Computational notebook: a 68-residue minibinder against NAD(P)H-dependent oxidoreductase subunit E

The target was NAD(P)H-dependent oxidoreductase subunit E from Thermodesulfobacteriota, in a sequence that may be one domain of it.

Target sequence: MAVTQKALPLTEEPLDSEFLDGVLQKNEYDTENVIMILQDITARYNYLPEVTLTYVARKLNIPISHIFSVATFYKAFSLTPRGKYIINVCTGTACHVRGAEKIKETIEGRLHIHEGETTEDLMFTLDTVRCLGCCALGPVITVNEKSHGGLDRKKTASLIEQYEKDS
Starting binder, the first template: GSARLIKYNIINDPEHGESIIFLQIVHDGRLMPKPFLDKRPLSEEEVAALRKFFEERPDEVAEIALNQ

The two are predicted to dock like this:
Amino acid sequence: MAVTQKALPLTEEPLDSEFLDGVLQKNEYDTENVIMILQDITARYNYLPEVTLTYVARKLNIPISHIFSVATFYKAFSLTPRGKYIINVCTGTACHVRGAEKIKETIEGRLHIHEGETTEDLMFTLDTVRCLGCCALGPVITVNEKSHGGLDRKKTASLIEQYEKDS
Amino acid sequence: GSARLIKYNIINDPEHGESIIFLQIVHDGRLMPKPFLDKRPLSEEEVAALRKFFEERPDEVAEIALNQ
């Protein structure tokens, strides 16, 4: 049985020029649509592989610095692969009052990541969102769109431990 | 903690007079992309020297990148 390497599981993304040309054509090869182009790439890969950024910049004939600036400015974009489990912590007003910050701090401490980051083993990404549509159940997080409400520090740590075992 | 370099790409854009050195590092269990913009293209000699440096001293490279 082959041993799967856990550390540094980043793999090179092969360049899918057919997909990228389709995205560019949908956006009419218009430099004003860079954000929409990057949104489509993110929808396909769940992040922005650097090879796709260089391809798009070349096809649009814009400076490479411009596309990287857009990719790093917007919170919705990431230059690193996202984790198997995407944890979203609600930071809306109702969840804030009920202690969402403590829940976020617990996750950050246990996983050793900050908001917007991914663990080295690609198991978890931590994000924040303003509204999950279930703030009345707060504090609420989602893990891959599965809601978990009524959390405190101990319940949060136990929940993460459950997902770690599912690896 | 210590930092590790796990990937690099040297992106040279002479048509726009710039280059980007993209480093992917790991520090304290976190994946950290580090794009470094230079407002000039890199020569073939500079690319070769950077490639040699990155491949021969990846931990030193990661430590430098972390402190930028």

Every structure and every outcome below was computed by a model; none was measured in a laboratory.

The first candidate carried E15L+F22H+R30E, and its predicted binding was reduced, so the template stayed as it was. Glu15 sat in a loop of the binder, Phe22 in its second strand and Arg30 in its third. The model could not settle on how the template docked, and it did no better with Leu15, His22 and Glu30 in place. With no dependable contacts before or after, the structures do not explain the drop, and none of the three mutations can be singled out.

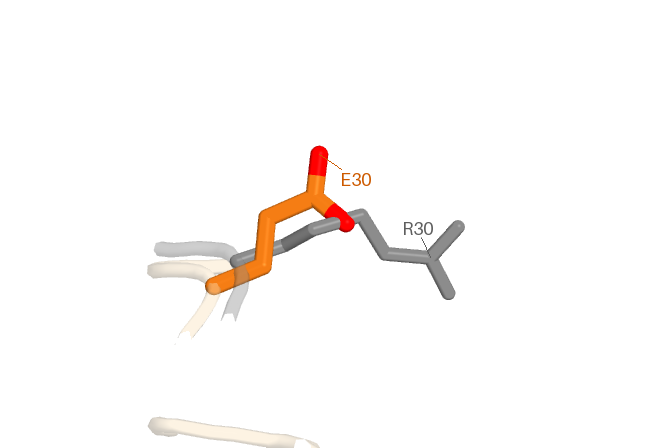
Close-up of R30E, with the old binder laid onto the new pose, the old side chain gray and the new one orange; target residues would be blue, but none is close enough to be drawn. The close-ups each come from a single predicted structure, whose polar contacts are dashed; the text follows the consensus of the predictions, so the two can differ.

The next candidate carried N12Q+I20L+M32I. Predicted binding was greatly improved, and this became the template. The model now committed to a docked arrangement. In the binder's first strand, the backbone of Gln12 hydrogen-bonded to the target's Arg58. In the second strand, Leu20 lay against the target's Ile64 and Phe68, while Ile32 in the third strand had no lasting contact. Leucine is hydrophobic and so are Ile64 and Phe68, which probably helped, but isoleucine is hydrophobic too, and the three mutations were not tested apart.

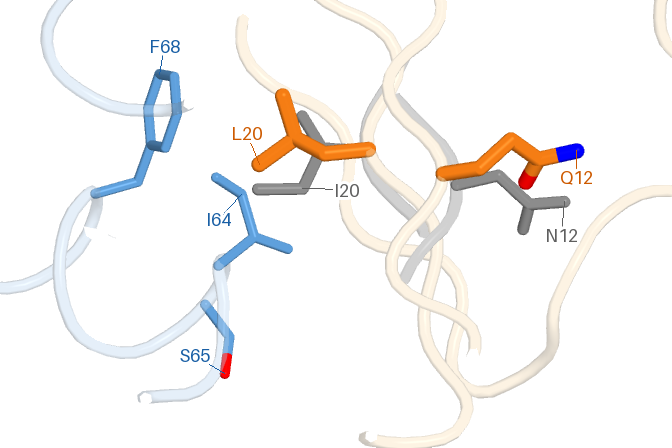
Close-up of I20L and N12Q, with the target's Ile64, Ser65 and Phe68.

R4E+P35G followed, and it came out far behind in the prediction; the template was kept. In the template, the binder's Arg4 formed a salt bridge with the target's Glu120, and Pro35 in the third strand rested on the target's Phe68. With Glu4 and Gly35 the model lost its confidence in the docking altogether. A likely reason is that glutamate cannot pair with another acid and glycine has no side chain to offer Phe68, though the candidate does not show which change mattered more.

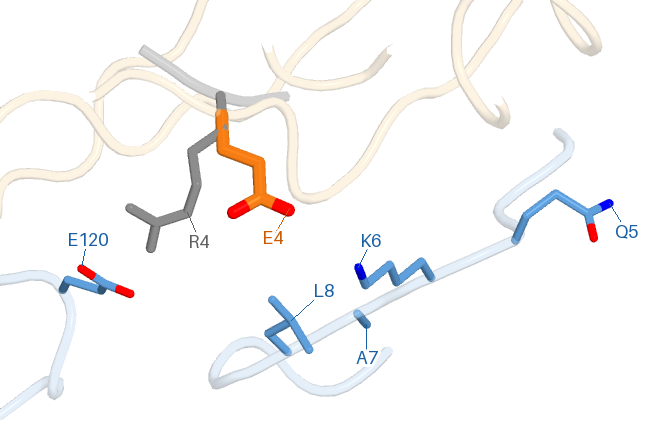
Close-up of R4E, with the target's Gln5, Lys6, Ala7, Leu8 and Glu120.

P33S was tried alone. Its predicted binding was improved, and it became the template. Pro33, in the binder's third strand, had lain against the target's Leu79 and Thr80. Ser33 kept both contacts and added hydrogen bonds: its side chain to the backbone of Leu79, its own backbone to Thr80, and a further one to Thr80. Nearby, Pro35 gained contact with Leu79, while Leu31 lost Thr118 and Glu120. The gain probably reflects serine's ability to form hydrogen bonds that proline, with no polar side chain and no backbone N-H, cannot.

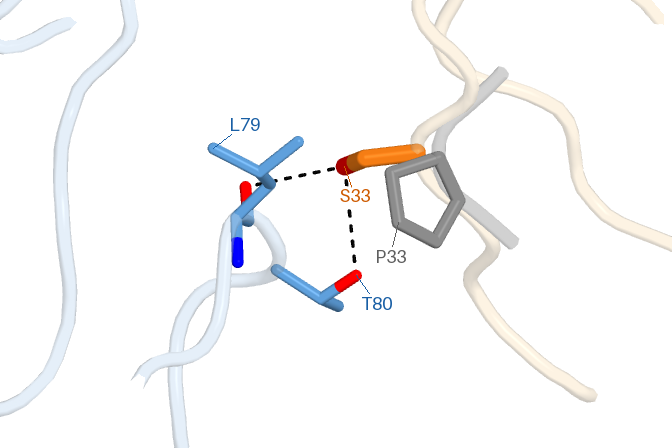
Close-up of P33S, with the target's Leu79 and Thr80.

R30A came next, and the prediction placed it ahead; it became the template. Arg30, in the third strand, had touched the target's Ile113, His114 and Glu117 and formed a salt bridge with Glu117. Ala30 kept only the contacts with Ile113 and Glu117. On paper this was a loss of interactions, so the listed contacts do not explain the improvement. The binder also shifted its position on the target, which makes a residue-by-residue comparison less certain.

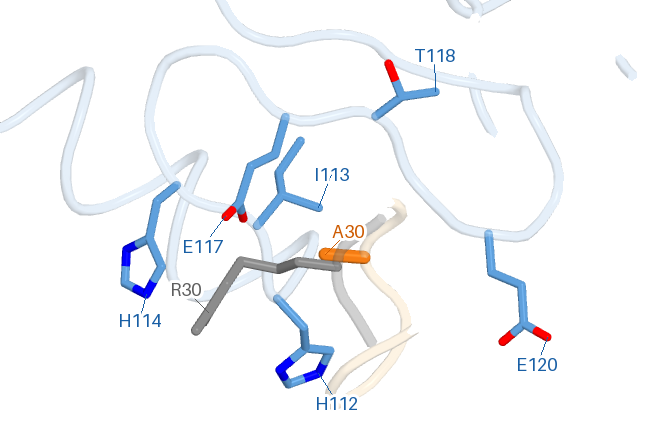
Close-up of R30A, with the target's His112, Ile113, His114, Glu117, Thr118 and Glu120.

Q12L+I32E+P35R was predicted to impair binding severely, and the template did not change. Gln12 had held no lasting contact in the current template; Leu12 formed a backbone hydrogen bond to the target's Arg58. Ile32 had only grazed Thr80 and Glu117, and Glu32 put a negative charge near the acidic Glu117. Arg35 kept Phe68 and gained contact and a hydrogen bond with Thr72, but Pro35's contact with Leu79 was gone. Elsewhere Leu31 gained Glu120, Leu20 lost Ile64, and Ser33 lost its contact and side-chain hydrogen bond with Leu79. Repulsion between the two acids may have contributed, but the mutations were not separated.

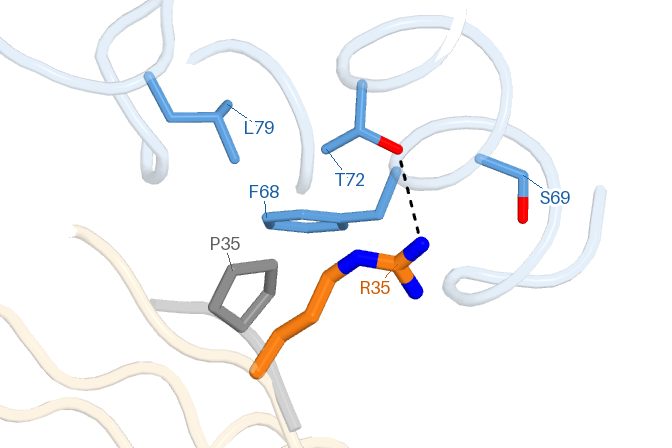
Close-up of P35R, with the target's Phe68, Ser69, Thr72 and Leu79.

I6R left predicted binding about unchanged, so the template was retained. Ile6, in the first strand, had rested on the target's Leu10. Arg6 instead came loosely near the target's Lys6, Glu12 and Glu120. Ile11 gained contact with Glu50 and Leu31 with Glu120, while the binder's Lys7 lost its salt bridge with Glu50. One reading is that arginine's attraction to the two acids made up for the lost hydrophobic contact.

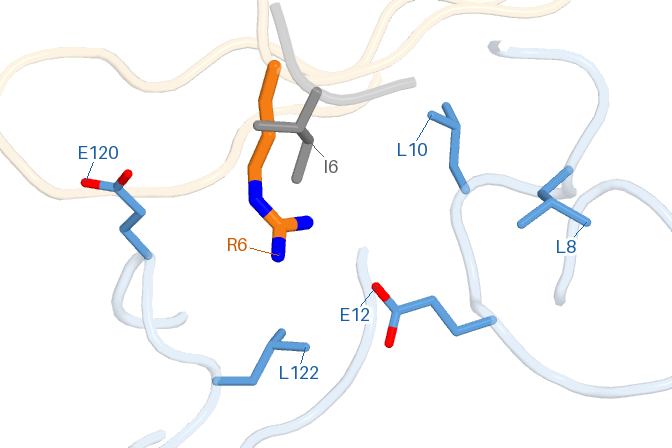
Close-up of I6R, with the target's Leu8, Leu10, Glu12, Glu120 and Leu122.

Q12L+P35I also came out level with the template, which stayed in place. Leu12 formed a backbone-to-backbone hydrogen bond with the target's Thr4, where Gln12 had held nothing lasting. Ile35 kept Pro35's contact with Phe68 but not the one with Leu79. Leu31 gained Glu120, whereas Phe22 lost Phe68 and Ser33 lost its backbone hydrogen bond to Thr80. Isoleucine, like proline, is nonpolar, which may be why Phe68 still accepted it.

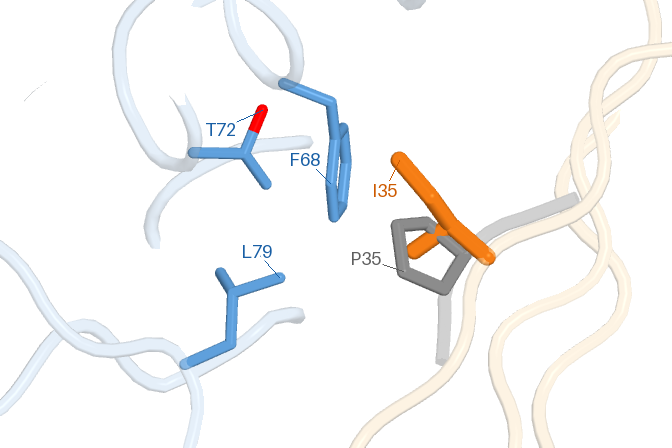
Close-up of P35I, with the target's Phe68, Thr72 and Leu79.

With H16E, predicted binding was sharply reduced, and the template stood. His16 occupied a loop of the binder, where its side chain hydrogen-bonded to the backbone of the target's Asn61 and lay against Asn61, Ile62 and Pro63. Glu16 kept only Pro63, and Leu20 also lost its contact with Ile64. The likeliest reason is the loss of most of what the histidine had been holding.

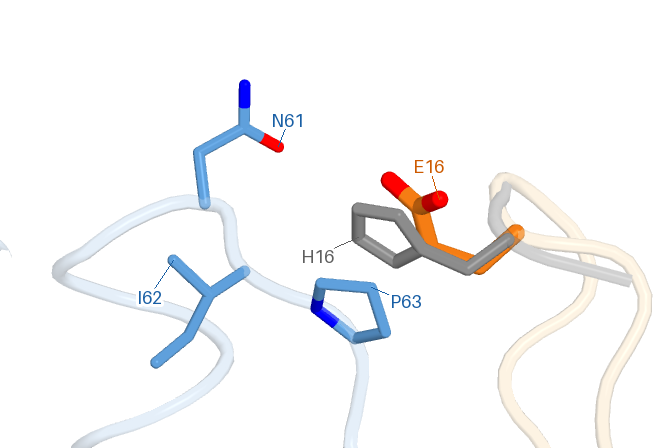
Close-up of H16E, with the target's Asn61, Ile62 and Pro63.

L31K was predicted to bind far less well than the template, which was not replaced. Leu31, in the third strand, had touched the target's Thr80 and shared a backbone-to-backbone hydrogen bond with Thr118. Lys31 kept both. In the first strand, Leu5 gained Ala7, Ile6 gained a backbone-to-backbone hydrogen bond with Leu8, and Lys7 gained Leu10 while losing its salt bridge with Glu50. These contacts do not account for so large a drop; a possible cause is the cost of burying a charge where a hydrophobic side chain had been.

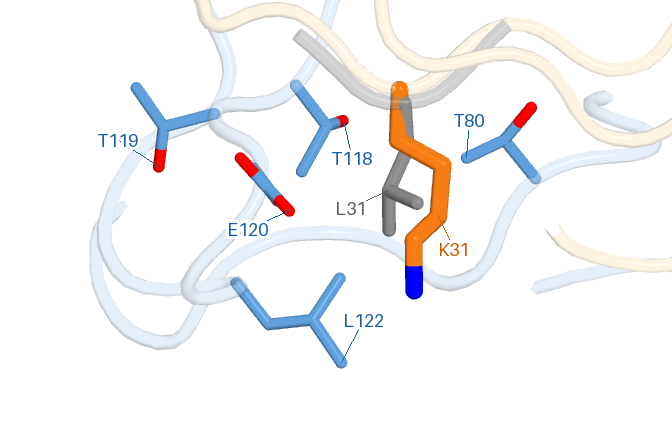
Close-up of L31K, with the target's Thr80, Thr118, Thr119, Glu120 and Leu122.

R4G, tested by itself, left predicted binding essentially unchanged, and the template was carried on. The salt bridge between the binder's Arg4 and the target's Glu120 disappeared, and Gly4 put nothing lasting in its place. Ile11 gained contact with Glu50, while Lys7 lost its salt bridge with that residue. The level result suggests that the Arg4 pairing added little to the prediction, perhaps because a salt bridge must repay the cost of stripping water from both charges.

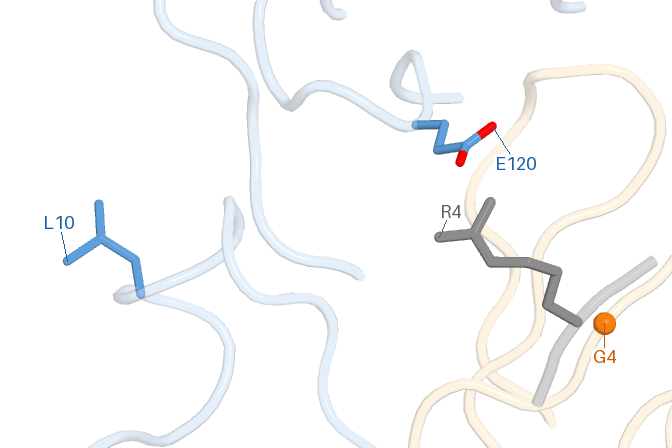
Close-up of R4G, with the target's Leu10 and Glu120.

A30D fell far behind in the prediction, and the template remained. Ala30 had touched the target's Ile113 and Glu117. Asp30 kept Glu117 but brought a second negative charge up to it, and lost Ile113. New contacts appeared farther along the binder: Arg51 touched and hydrogen-bonded to the target's Thr4, and Glu55 met Lys6. They did not rescue the candidate, and repulsion between Asp30 and Glu117 is the probable reason.

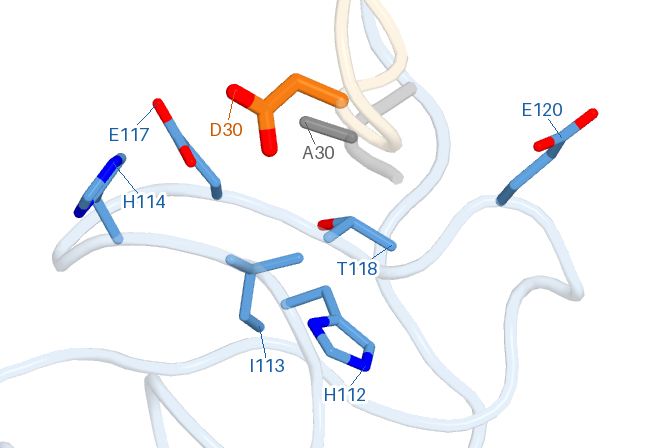
Close-up of A30D, with the target's His112, Ile113, His114, Glu117, Thr118 and Glu120.

S33A+L37Y+K39D gave reduced predicted binding, so the template was unaltered. Ala33 kept contact with Leu79 but lost Thr80 and all of Ser33's hydrogen bonds. Tyr37 held on to Ser65, as Leu37 had, and added Phe68. Lys39 had only brushed Ser65, and Asp39 held nothing. Asn9 and Ile11 gained Glu50 and Glu18 gained Ile64, while Lys7 lost its salt bridge with Glu50 and Pro35 lost Phe68. Alanine's inability to replace serine's side-chain hydrogen bonds probably counted, but the candidate does not isolate it.

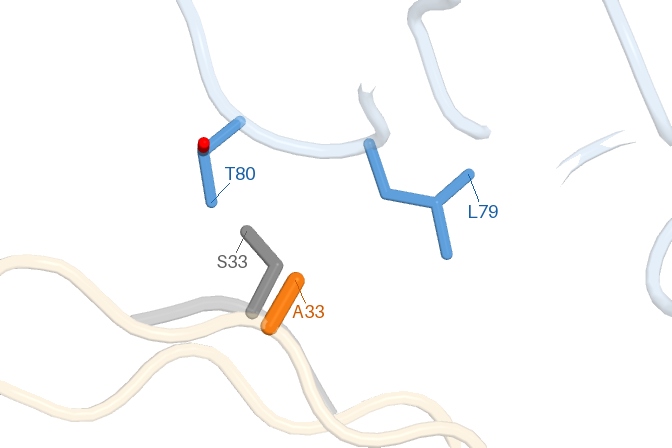
Close-up of S33A, with the target's Leu79 and Thr80.

L20Q, a single mutation, was predicted to impair binding strongly; the template held. Gln20 still lay against the target's Ile64 and Phe68, just as Leu20 had, and Ile11 gained Glu50. The list of contacts therefore misses the difference. Their chemistry may supply it: a polar amide gains little from hydrophobic neighbors and pays to give up water.

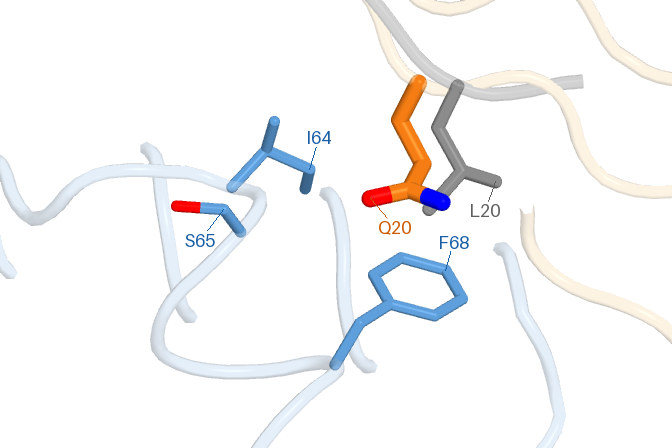
Close-up of L20Q, with the target's Ile64, Ser65 and Phe68.

L5F+E18S was far worse in the prediction, and the template was left alone. Neither Leu5 nor Phe5 had a lasting contact. Glu18, in the second strand, had used its side chain to hydrogen-bond to Ser65 of the target, both to its backbone and to the residue's side chain. Ser18 made only loose contact with Ile64 and Ser65. The shorter serine probably could not replace those hydrogen bonds, although a share of the loss could belong to L5F.

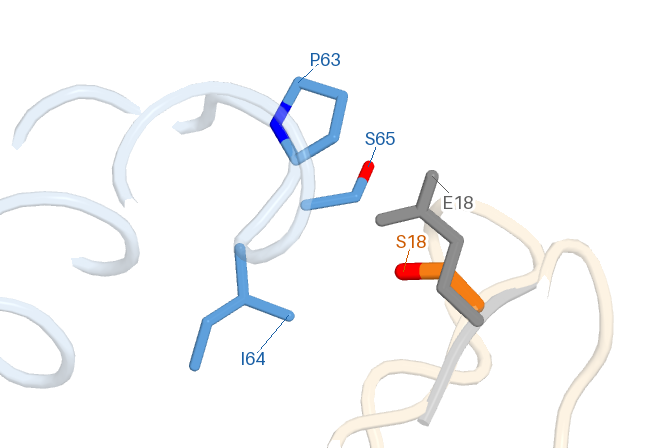
Close-up of E18S, with the target's Pro63, Ile64 and Ser65.

R4T brought no real change in predicted binding, and the template continued. As with glycine, the salt bridge to the target's Glu120 was lost, and Thr4 made no steady contact. Asn9 gained Glu50, and Gln24 gained Thr11. A small polar residue was thus tolerated as well, in keeping with the inference that this salt bridge carried little weight.

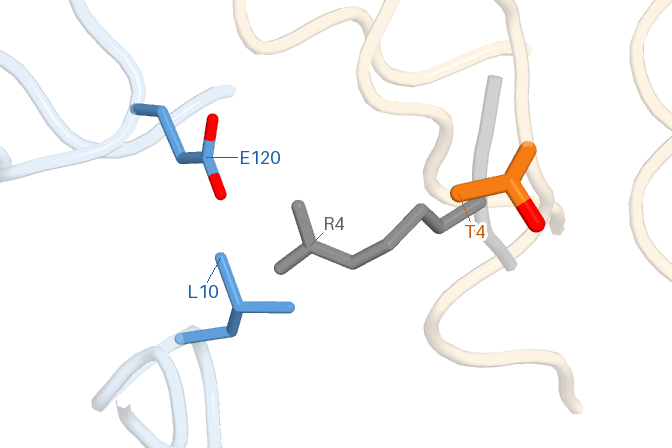
Close-up of R4T, with the target's Leu10 and Glu120.

Q24R+D28K came out ahead in the prediction and became the template. Gln24, in the second strand, had only skimmed the target's Thr11, Leu79 and Pro81. Arg24 hydrogen-bonded through its side chain to the backbone of Leu79 and settled against Pro81. In a loop, Lys28 stayed as loosely placed near His112 as Asp28 had been, and Leu31 gained Glu120. Arginine's longer side chain offers a plausible reason, but D28K came with it and cannot be ruled out as a contributor.

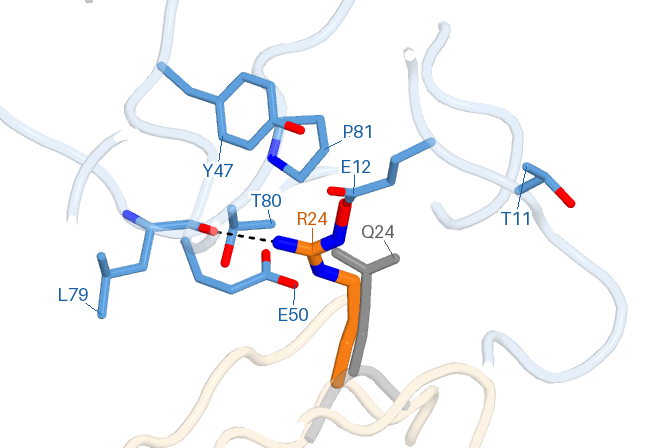
Close-up of Q24R, with the target's Thr11, Glu12, Tyr47, Glu50, Leu79, Thr80 and Pro81.

S19Y left predicted binding about where it was, and the template was kept. Neither Ser19 nor Tyr19, in the second strand, had a lasting contact with the target; the only change noted was that Glu18 gained Ile64. A bulky aromatic ring that finds no partner would be expected to add little.

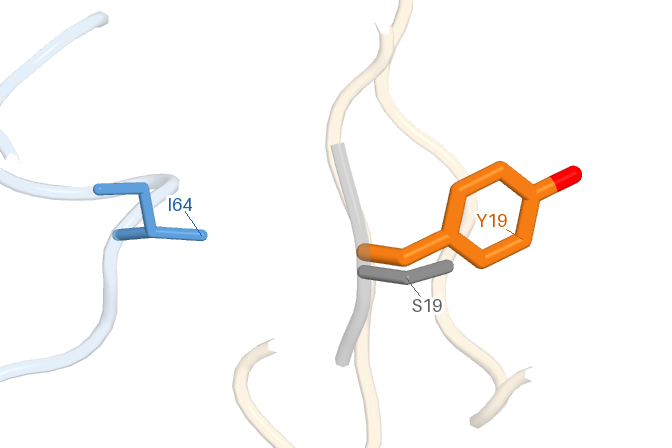
Close-up of S19Y, with the target's Ile64.

L5A was likewise level with the template, which again stayed. Leu5, in the first strand, had come only loosely near the target's Leu8, and so did Ala5. Trimming a side chain that contributed so little contact would be expected to cost little.

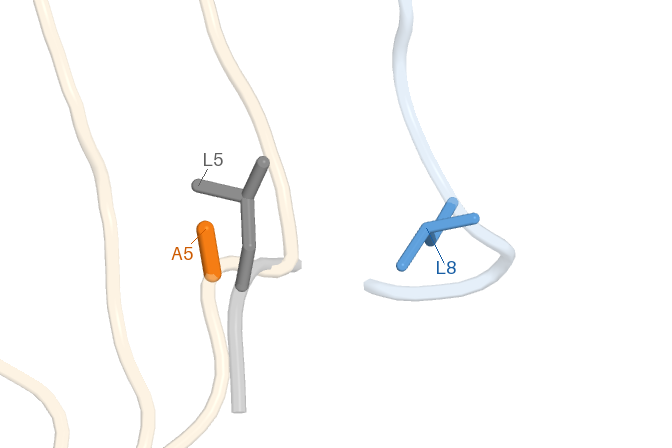
Close-up of L5A, with the target's Leu8.

The overall best was the Q24R+D28K candidate, which also carried N12Q, I20L, M32I, P33S and R30A. It was predicted to bind far better than the starting binder, in a docked arrangement the model held with confidence.

Final binder: GSARLIKYNIIQDPEHGESLIFLRIVHKGALISKPFLDKRPLSEEEVAALRKFFEERPDEVAEIALNQ

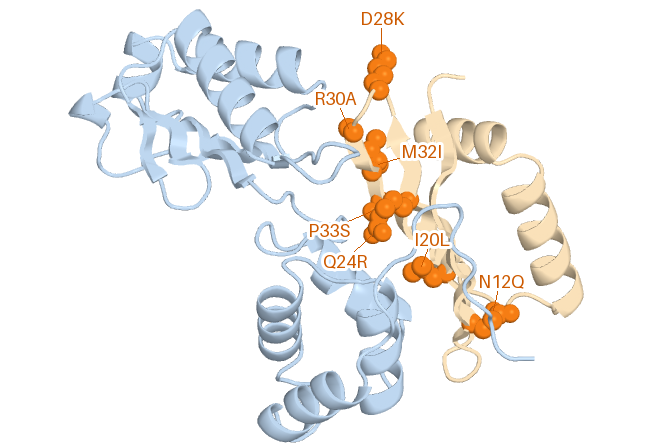
The whole final complex, with the target pale blue, the binder pale orange, and the side chains that differ from the start shown as orange spheres.

Taken together, the predictions favor a binder whose second and third strands carry most of the interface. Position 20 calls for a hydrophobic side chain against the target's Ile64 and Phe68: leucine served, and glutamine alone cost a great deal. Position 31 also favors leucine over lysine. Position 35 seems to want a nonpolar side chain facing Phe68; proline and isoleucine were both accepted, while glycine and arginine appeared only in poor combinations.

Polar groups pay off where they meet specific partners. Serine at 33 suits Leu79 and Thr80, and improved on proline by itself. Histidine at 16 suits the stretch from Asn61 to Pro63, where glutamate did badly. Glutamate at 18 suits Ser65, and arginine at 24 suits the backbone of Leu79 and Pro81, though the evidence for these two comes from paired mutations.

Position 30, beside the target's Glu117, favors a small neutral residue: alanine beat arginine, and aspartate was much worse. Acids facing Glu117 are best avoided, and glutamate at 32 points the same way less certainly. Positions 4, 5, 6 and 19 tolerated the single changes tried there, so they look like places for adjustment, not anchors, although glutamate at 4 and phenylalanine at 5 featured in combinations that failed in the prediction.